Designing a minibinder against an IrrE N-terminal-like domain

The surface this binder covers is an exposed beta strand, with neighboring helices and loops, on an IrrE N-terminal-like domain-containing protein from Lactobacillaceae. All structures and binding effects here are computed, and none is a laboratory measurement.

Target sequence: MFDEVTTTLFNYAYDHNISVMAKSKIPEDWIPIAIPSRRLIIINMNWYQPREIPLQIAHETAHVLNGGTDYAAYSRCDTNPEEAAANQKAVQILMNLFLDDWMDIEDFNPVNFMETYRIPDRYFNLVKNTALTILA

Starting binder, 65 residues: SDNTAVIRIKRDKEGMVRLEIIVRDKDGNVVTVEIARVTPEDLMDILNLALSLIGPLKSAEVIFE

Co-folded model of the target and the binder:
């Protein structure tokens, strides 16, 4: 059984015709992957930092939505343009799904949101700008 | 391996297929879940890919809903 955040992200993928395979009892450092040509993502639910899993789901989903290279290795770093685009899209997915749209922009705390979802610090301006768009 | 699978296949009113695969180990713990929305034409390819990624199964039950 998946928690509410994971379920929301898997439903988002499903609604975009993206197949989700969630694996457990595999090595805790097994890298999640996307196979955009098959519209499939494979998520390690045994990941050693479970708070990162939502961002990983959004990241792999983003690879499929962007139409990138099959079997690209997941990275939290912007190691190439495809990874940079996937990470940026992943942040936007998380914000569109989990930012409370009734919240006033003055009440939004970007640092707390980023800590909750383990979003790397370099996306601070993206988070702020995306929140302005959502909450305007 | 001692893993078992239940594969559920259902067509929706729009003609798409919902594929659900739940794989359990010998103790009943869920070790893999796949959920996909695919065309009927892609179903067998997606199922074959899923089974190759799941690995050996002791048994599999297929349920058409």
């Amino acid at each position: 059984m998946f928690d509410e955040v994971t379920t929301t992200l898997f439903n988002y993928a499903y609604d975009h015709n993206i197949s989700v395979m969630a694996k457990s009892k595999i090595p805790e450092d097994w890298i999640p992957i996307a196979i955009p040509s098959r519209r499939l993502i494979i998520i390690n639910m045994n990941w050693y930092q479970p708070r990162e899993i939502p961002l990983q789901i959004a990241h792999e989903t983003a690879h499929v939505l962007n139409g990138g290279t099959d079997y690209a290795a997941y990275s939290r770093c912007d190691t190439n343009p495809e990874e940079a685009a996937a990470n940026q899209k992943a942040v936007q997915i998380l914000m569109n799904l989990f930012l409370d749209d009734w919240m006033d922009i003055e009440d939004f705390n970007p640092v707390n949101f980023m800590e909750t979802y383990r979003i790397p610090d370099r996306y601070f301006n993206l988070v702020k700008n995306t929140a302005l768009t959502i909450l305007a | 391996s001692d893993n078992t699978a239940v594969i559920r296949i259902k067509r929706d009113k729009e003609g798409m297929v919902r594929l659900e695969i739940i794989v359990r180990d010998k103790d009943g713990n869920v070790v893999t879940v796949e959920i996909a929305r695919v065309t009927p034409e892609d179903l067998m390819d997606i199922l074959n890919l899923a089974l190759s990624l799941i690995g050996p199964l002791k048994s599999a039950e297929v349920i058409f809903e």

The binder's third strand pairs with the target, with binder Val31, Val33 and Ile35 making backbone hydrogen bonds to target Ser24, Ala22 and Val20. The binder's first helix lies against target Met21, Arg38 and Leu40. Substitutions are always in the binder, and each variant is compared with the working design, meaning the best so far.

The first variant is M16S, on the second strand, where methionine only grazes target Asn17. With M16S, the modeled complex seems far more tightly bound, and this becomes the working design. Ser16 makes no steady contact, but binder Asp12 gains a hydrogen bond to target Tyr14, and binder Arg37 a salt bridge to target Asp15. The smaller side chain may let its neighbors settle closer.

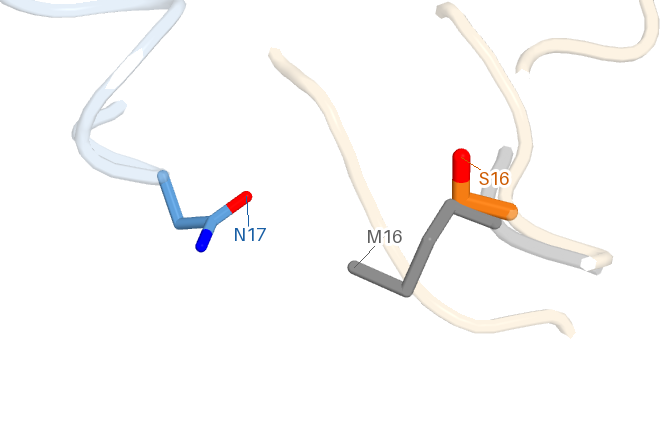
M16S near target Asn17, with the old side chain gray, the new one orange and target residues blue. Dashes in these pictures mark polar contacts in a single prediction; a bond that most other predictions lack is treated as absent in the text.

Next is D25E+R37L. Asp25, in a loop, brushes target Lys25, while Arg37 rests on target Tyr14 and pairs with Asp15. When the pair is modeled, the complex is strongly destabilized, with no reliable pose. Leucine cannot form the salt bridge, but the blame can't be divided between the substitutions.

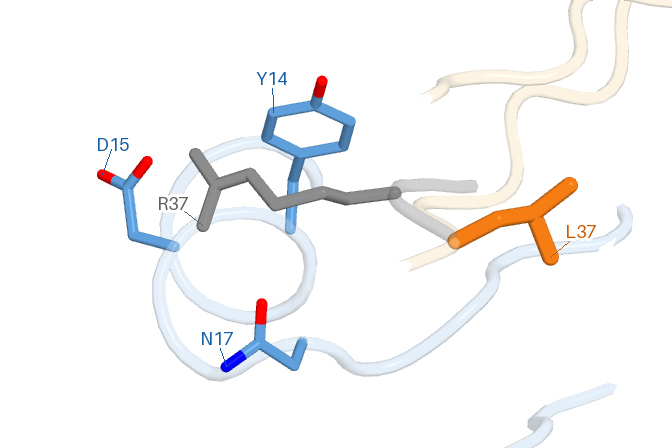
R37L overlaid on the earlier pose, with target Tyr14, Asp15 and Asn17.

I35T+I46M changes Ile35, which lies against target Tyr14 and pairs with Val20, and the helix residue Ile46, which has no steady contact. I'd call it a clear loser for predicted binding, and no convincing complex emerges. Threonine offers Tyr14 less nonpolar surface, though I46M could also be responsible.

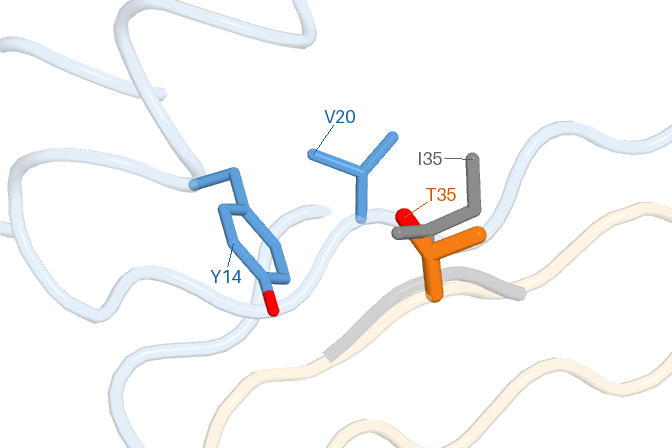
I35T overlaid on the earlier pose, with target Tyr14 and Val20.

I35L alone changes that same Tyr14 contact. With the working design as the baseline, it sharply lowers predicted affinity and leaves the pose uncertain. Leucine is just as hydrophobic, so this design may depend on isoleucine's shape or its stronger preference for strands.

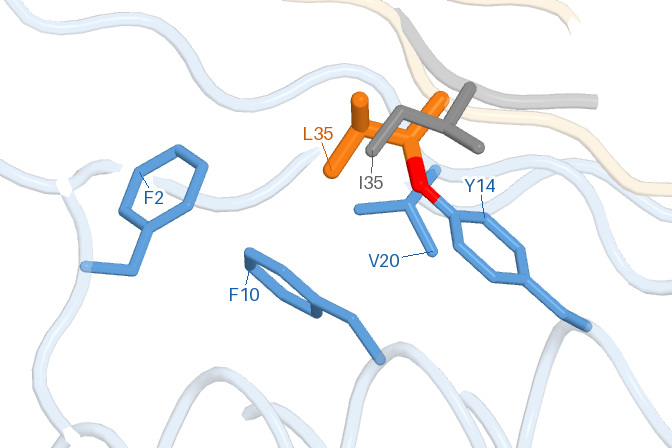
I35L with target Phe2, Phe10, Tyr14 and Val20.

V33Y replaces a valine that touches target Phe2 and pairs with Ala22. Against the target, this variant is predicted to perform far worse than the working design. Without a trustworthy pose, there are no contacts to explain why.

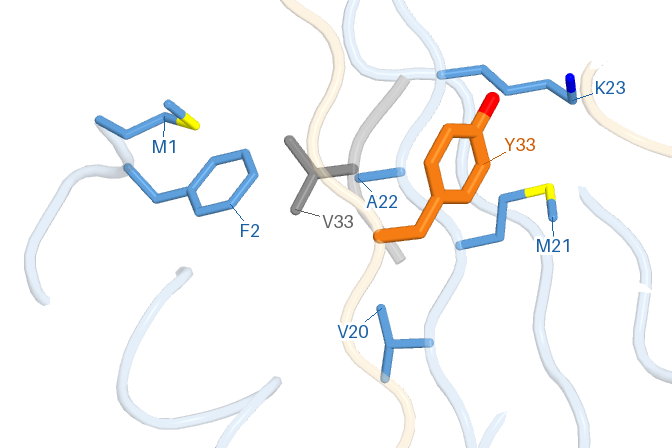
V33Y overlaid on the earlier pose, with target Met1, Phe2 and Val20 through Lys23.

A36S adds a hydroxyl to the third-strand alanine that sits against target Ser19. With A36S, the modeled complex seems much more loosely bound and has no dependable arrangement. Perhaps the hydroxyl lacks suitable partners in these surroundings.

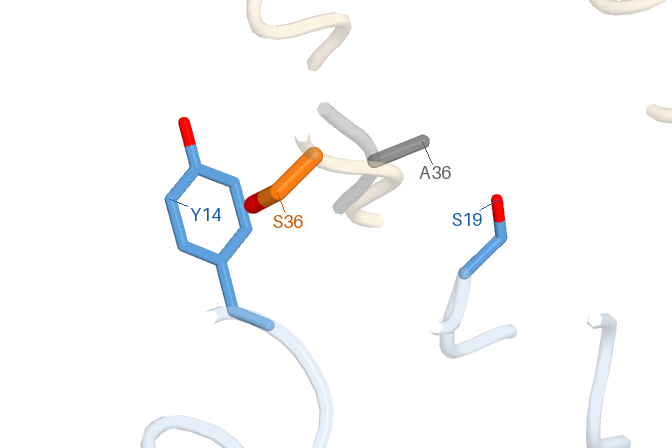
A36S overlaid on the earlier pose, with target Tyr14 and Ser19.

I54A shortens a helix residue that just reaches target Met21 and Lys23. When it is modeled, the complex is greatly destabilized. Ala54 has no steady contact. Binder Ile22 and Thr32 gain contacts with target Met1 and Lys23, while binder Ala36 and Leu49 lose Ser19 and Arg38. I infer that Ile54 helps position the helix against the sheet.

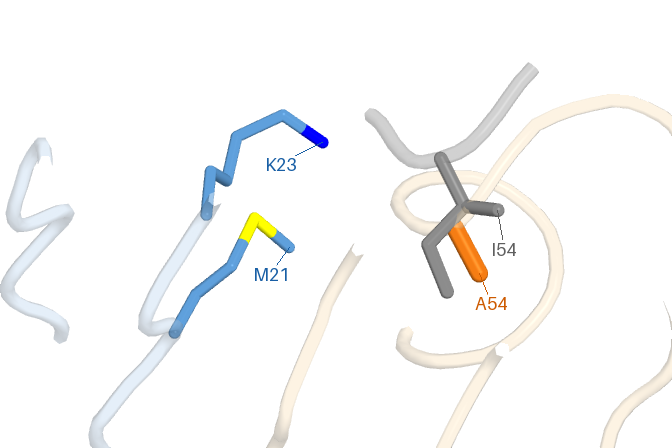
I54A with target Met21 and Lys23.

R18Q+A36K+L53Q alters three contacts: Arg18 on target Tyr14, Ala36 on Ser19, and Leu53, which covers Met21 and hydrogen-bonds to Lys23 through its backbone. I'd call it a heavy loser for predicted binding, with no credible pose. Putting polar glutamine over Met21 is one suspect among the three.

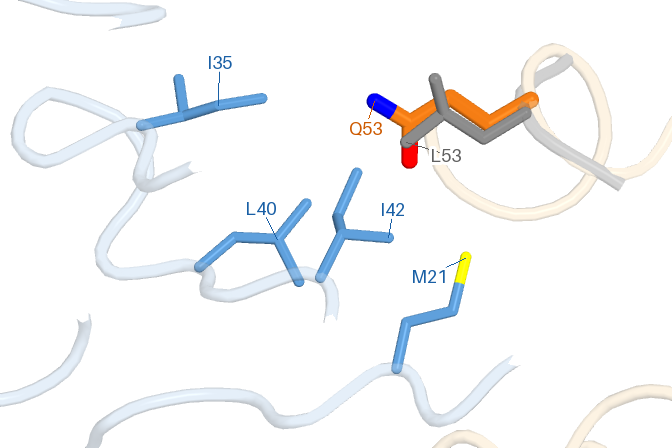
L53Q overlaid on the earlier pose, with target Met21, Ile35, Leu40 and Ile42.

I22M changes a second-strand residue in faint contact with target Met1. Relative to the working design, it greatly lowers predicted affinity, and the binder finds no clear placement. So light a contact doesn't explain the loss.

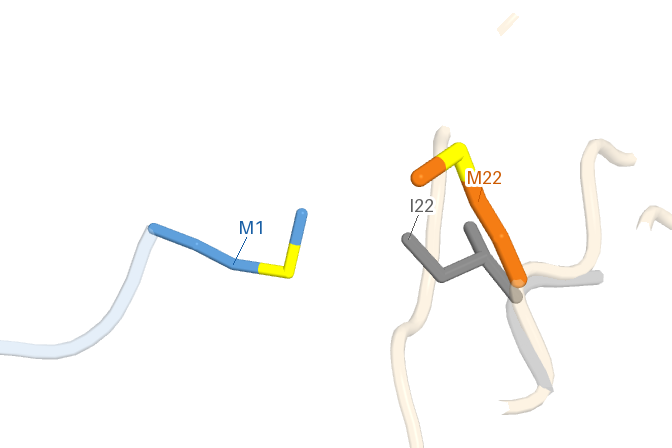
I22M overlaid on the earlier pose, with target Met1.

E34D shortens the third-strand glutamate lying on target Met21. This variant is predicted to perform much worse than the working design. Asp34 still touches Met21, so I suspect its poorer fit in strands, or its charge sitting closer to a nonpolar patch.

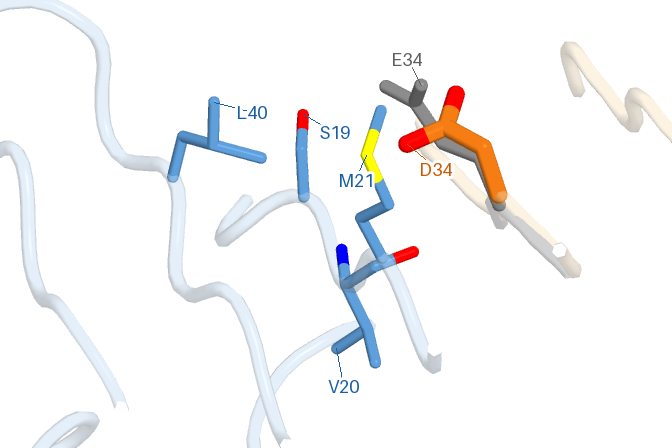
E34D with target Ser19, Val20, Met21 and Leu40.

L53M swaps the leucine over target Met21 for a flexible, unbranched side chain. With L53M, the modeled complex seems far more loosely bound. Met53 touches Met21 and Leu40 but loses the backbone hydrogen bond to Lys23, suggesting that shape matters here as well as hydrophobicity.

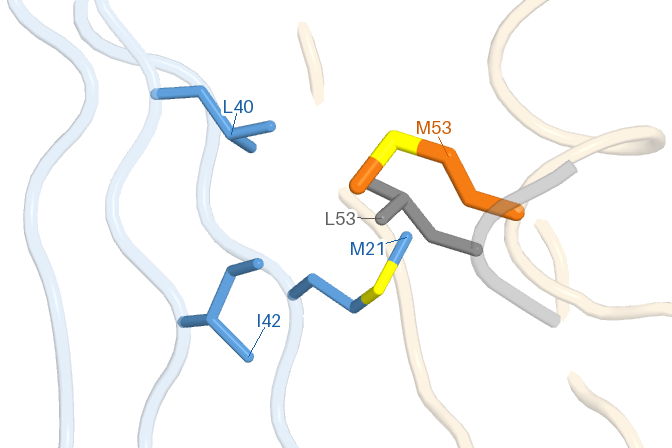
L53M with target Met21, Leu40 and Ile42.

L53K puts a charge at that same Met21 contact. When it is modeled, the complex is again strongly destabilized. Lys53 hardly reaches Met21, binder Thr32 and Glu34 lose it, and binder Ala36 leaves Ser19. New contacts from binder Ile22 to Met1 and Thr32 to Lys23 don't compensate. This patch probably suits a charge poorly.

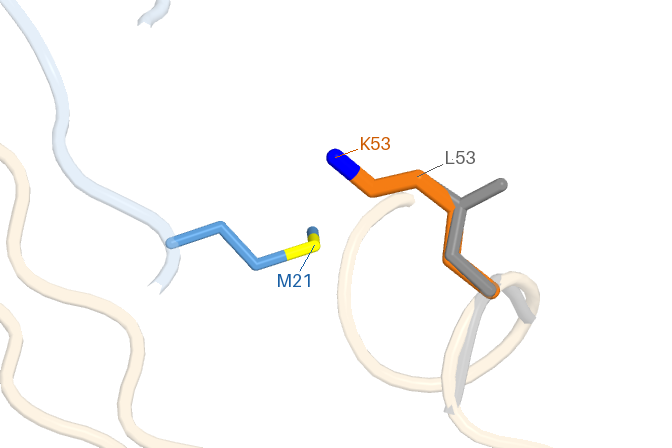
L53K with target Met21, the old binder overlaid on the new pose.

V33Y+A36S+I46R changes the valine on target Phe2, the alanine on Ser19 and the helix isoleucine with no steady contact. I'd call it a big winner for predicted binding, and it becomes the working design. Tyr33 keeps its backbone pairing and touches target Phe2 and Phe10. Ser36 and Arg46 both hydrogen-bond to target Ser19, and Arg46 also bonds to the backbone of target Arg38. Binder Ile35 gains packing on Val20, while binder Arg37 loses its salt bridge.

V33Y and A36S each fare badly alone, so Arg46 may supply an anchor that makes them useful. I46R is never tested by itself, though, and the credit belongs to the combination.

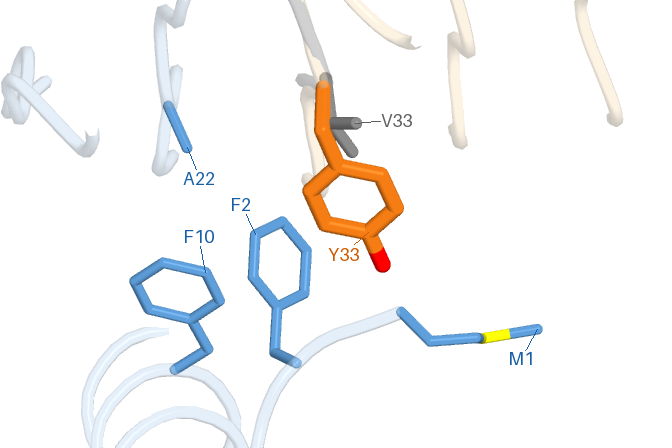
V33Y with target Met1, Phe2, Phe10 and Ala22.

T32I+E34F replaces two third-strand residues that both rest on target Met21. With the working design as the baseline, the pair raises predicted affinity and is carried forward. Ile32 touches Met21 and Lys23, and Phe34 touches Ser19 and Met21. Binder Tyr33 loses Phe10, and binder Leu53 loses its hydrogen bond to Lys23. Better nonpolar cover for Met21 plausibly outweighs those losses, though neither substitution is isolated.

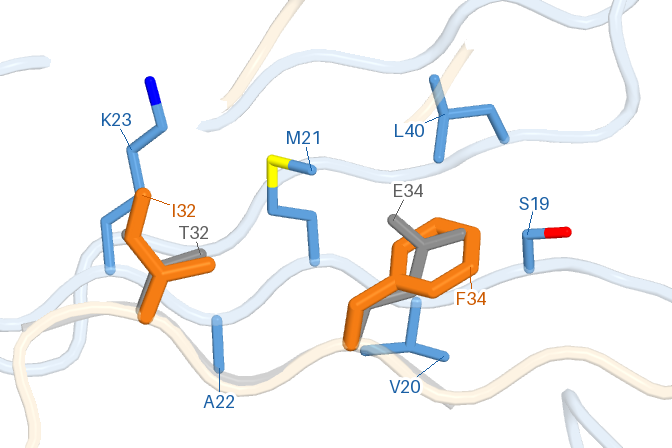
T32I+E34F with target Ser19 through Lys23 and Leu40.

I22R+I32N+R37M changes Ile22 on target Met1, Ile32 on Met21 and Lys23, and Arg37 on Tyr14. This variant is predicted to perform on par with the working design, which stays. Arg22 and Met37 keep the same partners, while Asn32 trades packing for a hydrogen bond to Lys23. The Tyr33 and Leu53 contacts just lost return, and binder Phe34 reaches target Val20. Gains and losses may be cancelling.

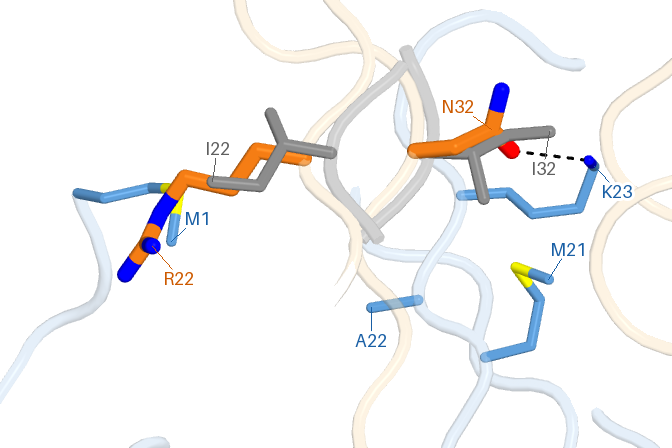
I22R and I32N with target Met1, Met21, Ala22 and Lys23.

I35L comes up again, with Ile35 now packed against both target Tyr14 and Val20. With it, the modeled complex seems about as tightly bound, and it isn't adopted. Leu35 keeps Tyr14 and the backbone pairing but loses the packing on Val20. The interface built up since the earlier attempt may absorb a change that was costly then.

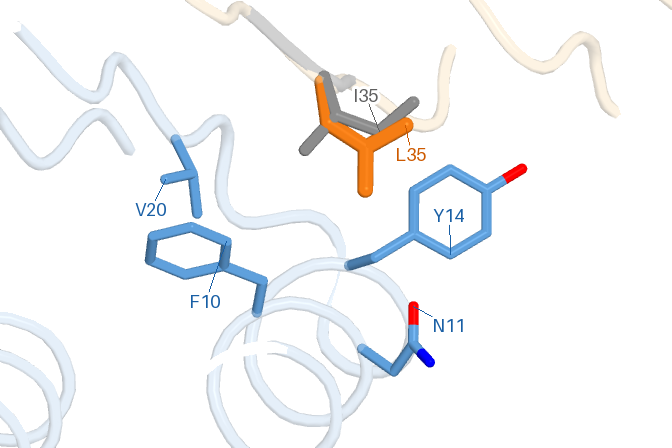
I35L with target Phe10, Asn11, Tyr14 and Val20.

V31Q changes the valine that pairs with target Ser24 and leans on Lys25. When it is modeled, the complex is essentially unaffected, so Val31 stays. Gln31 keeps both contacts, and binder Tyr33 regains Phe10. The backbone probably does most of the work here.

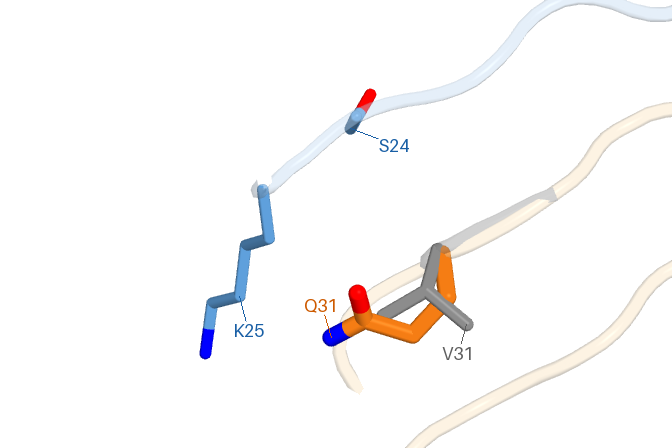
V31Q with target Ser24 and Lys25.

The best design overall is M16S+T32I+V33Y+E34F+A36S+I46R, which has a confidently modeled interface and is predicted to bind far better than the start.

Final sequence: SDNTAVIRIKRDKEGSVRLEIIVRDKDGNVVIYFISRVTPEDLMDRLNLALSLIGPLKSAEVIFE

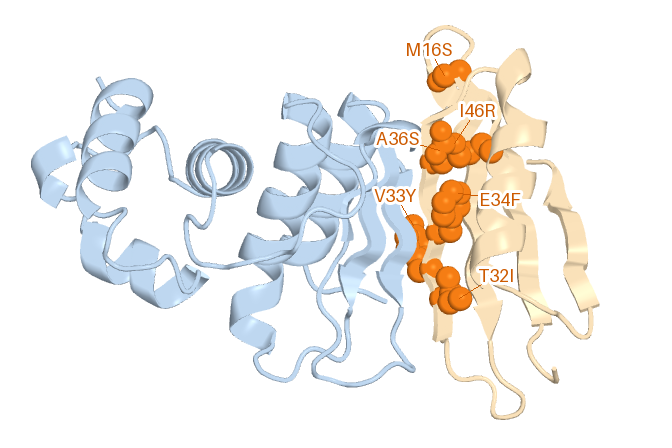
The final complex, with the target pale blue, the binder pale orange and side chains that differ from the start as orange spheres.

For this target, the predictions favor a binder strand whose positions 31, 33 and 35 pair with target Ser24, Ala22 and Val20. Along it, they favor isoleucine at 35 against target Tyr14, and Ile32 with Phe34 over target Met21, backed by Leu53 and Ile54 on the binder's helix. Binder Asp12, Arg18 and Arg37 also surround Tyr14, and a small serine is preferred to methionine at 16. Binder Ser36 and Arg46 provide hydrogen bonds to target Ser19, and Tyr33 covers target Met1 and Phe2, but these three are favored as a set.

The predictions argue against aspartate at 34, methionine or lysine at 53, alanine at 54, methionine at 22, and introducing Tyr33 or Ser36 alone. Those penalties all come from an earlier working design, and as I35L shows, the predicted cost of a substitution can depend on the rest of the interface.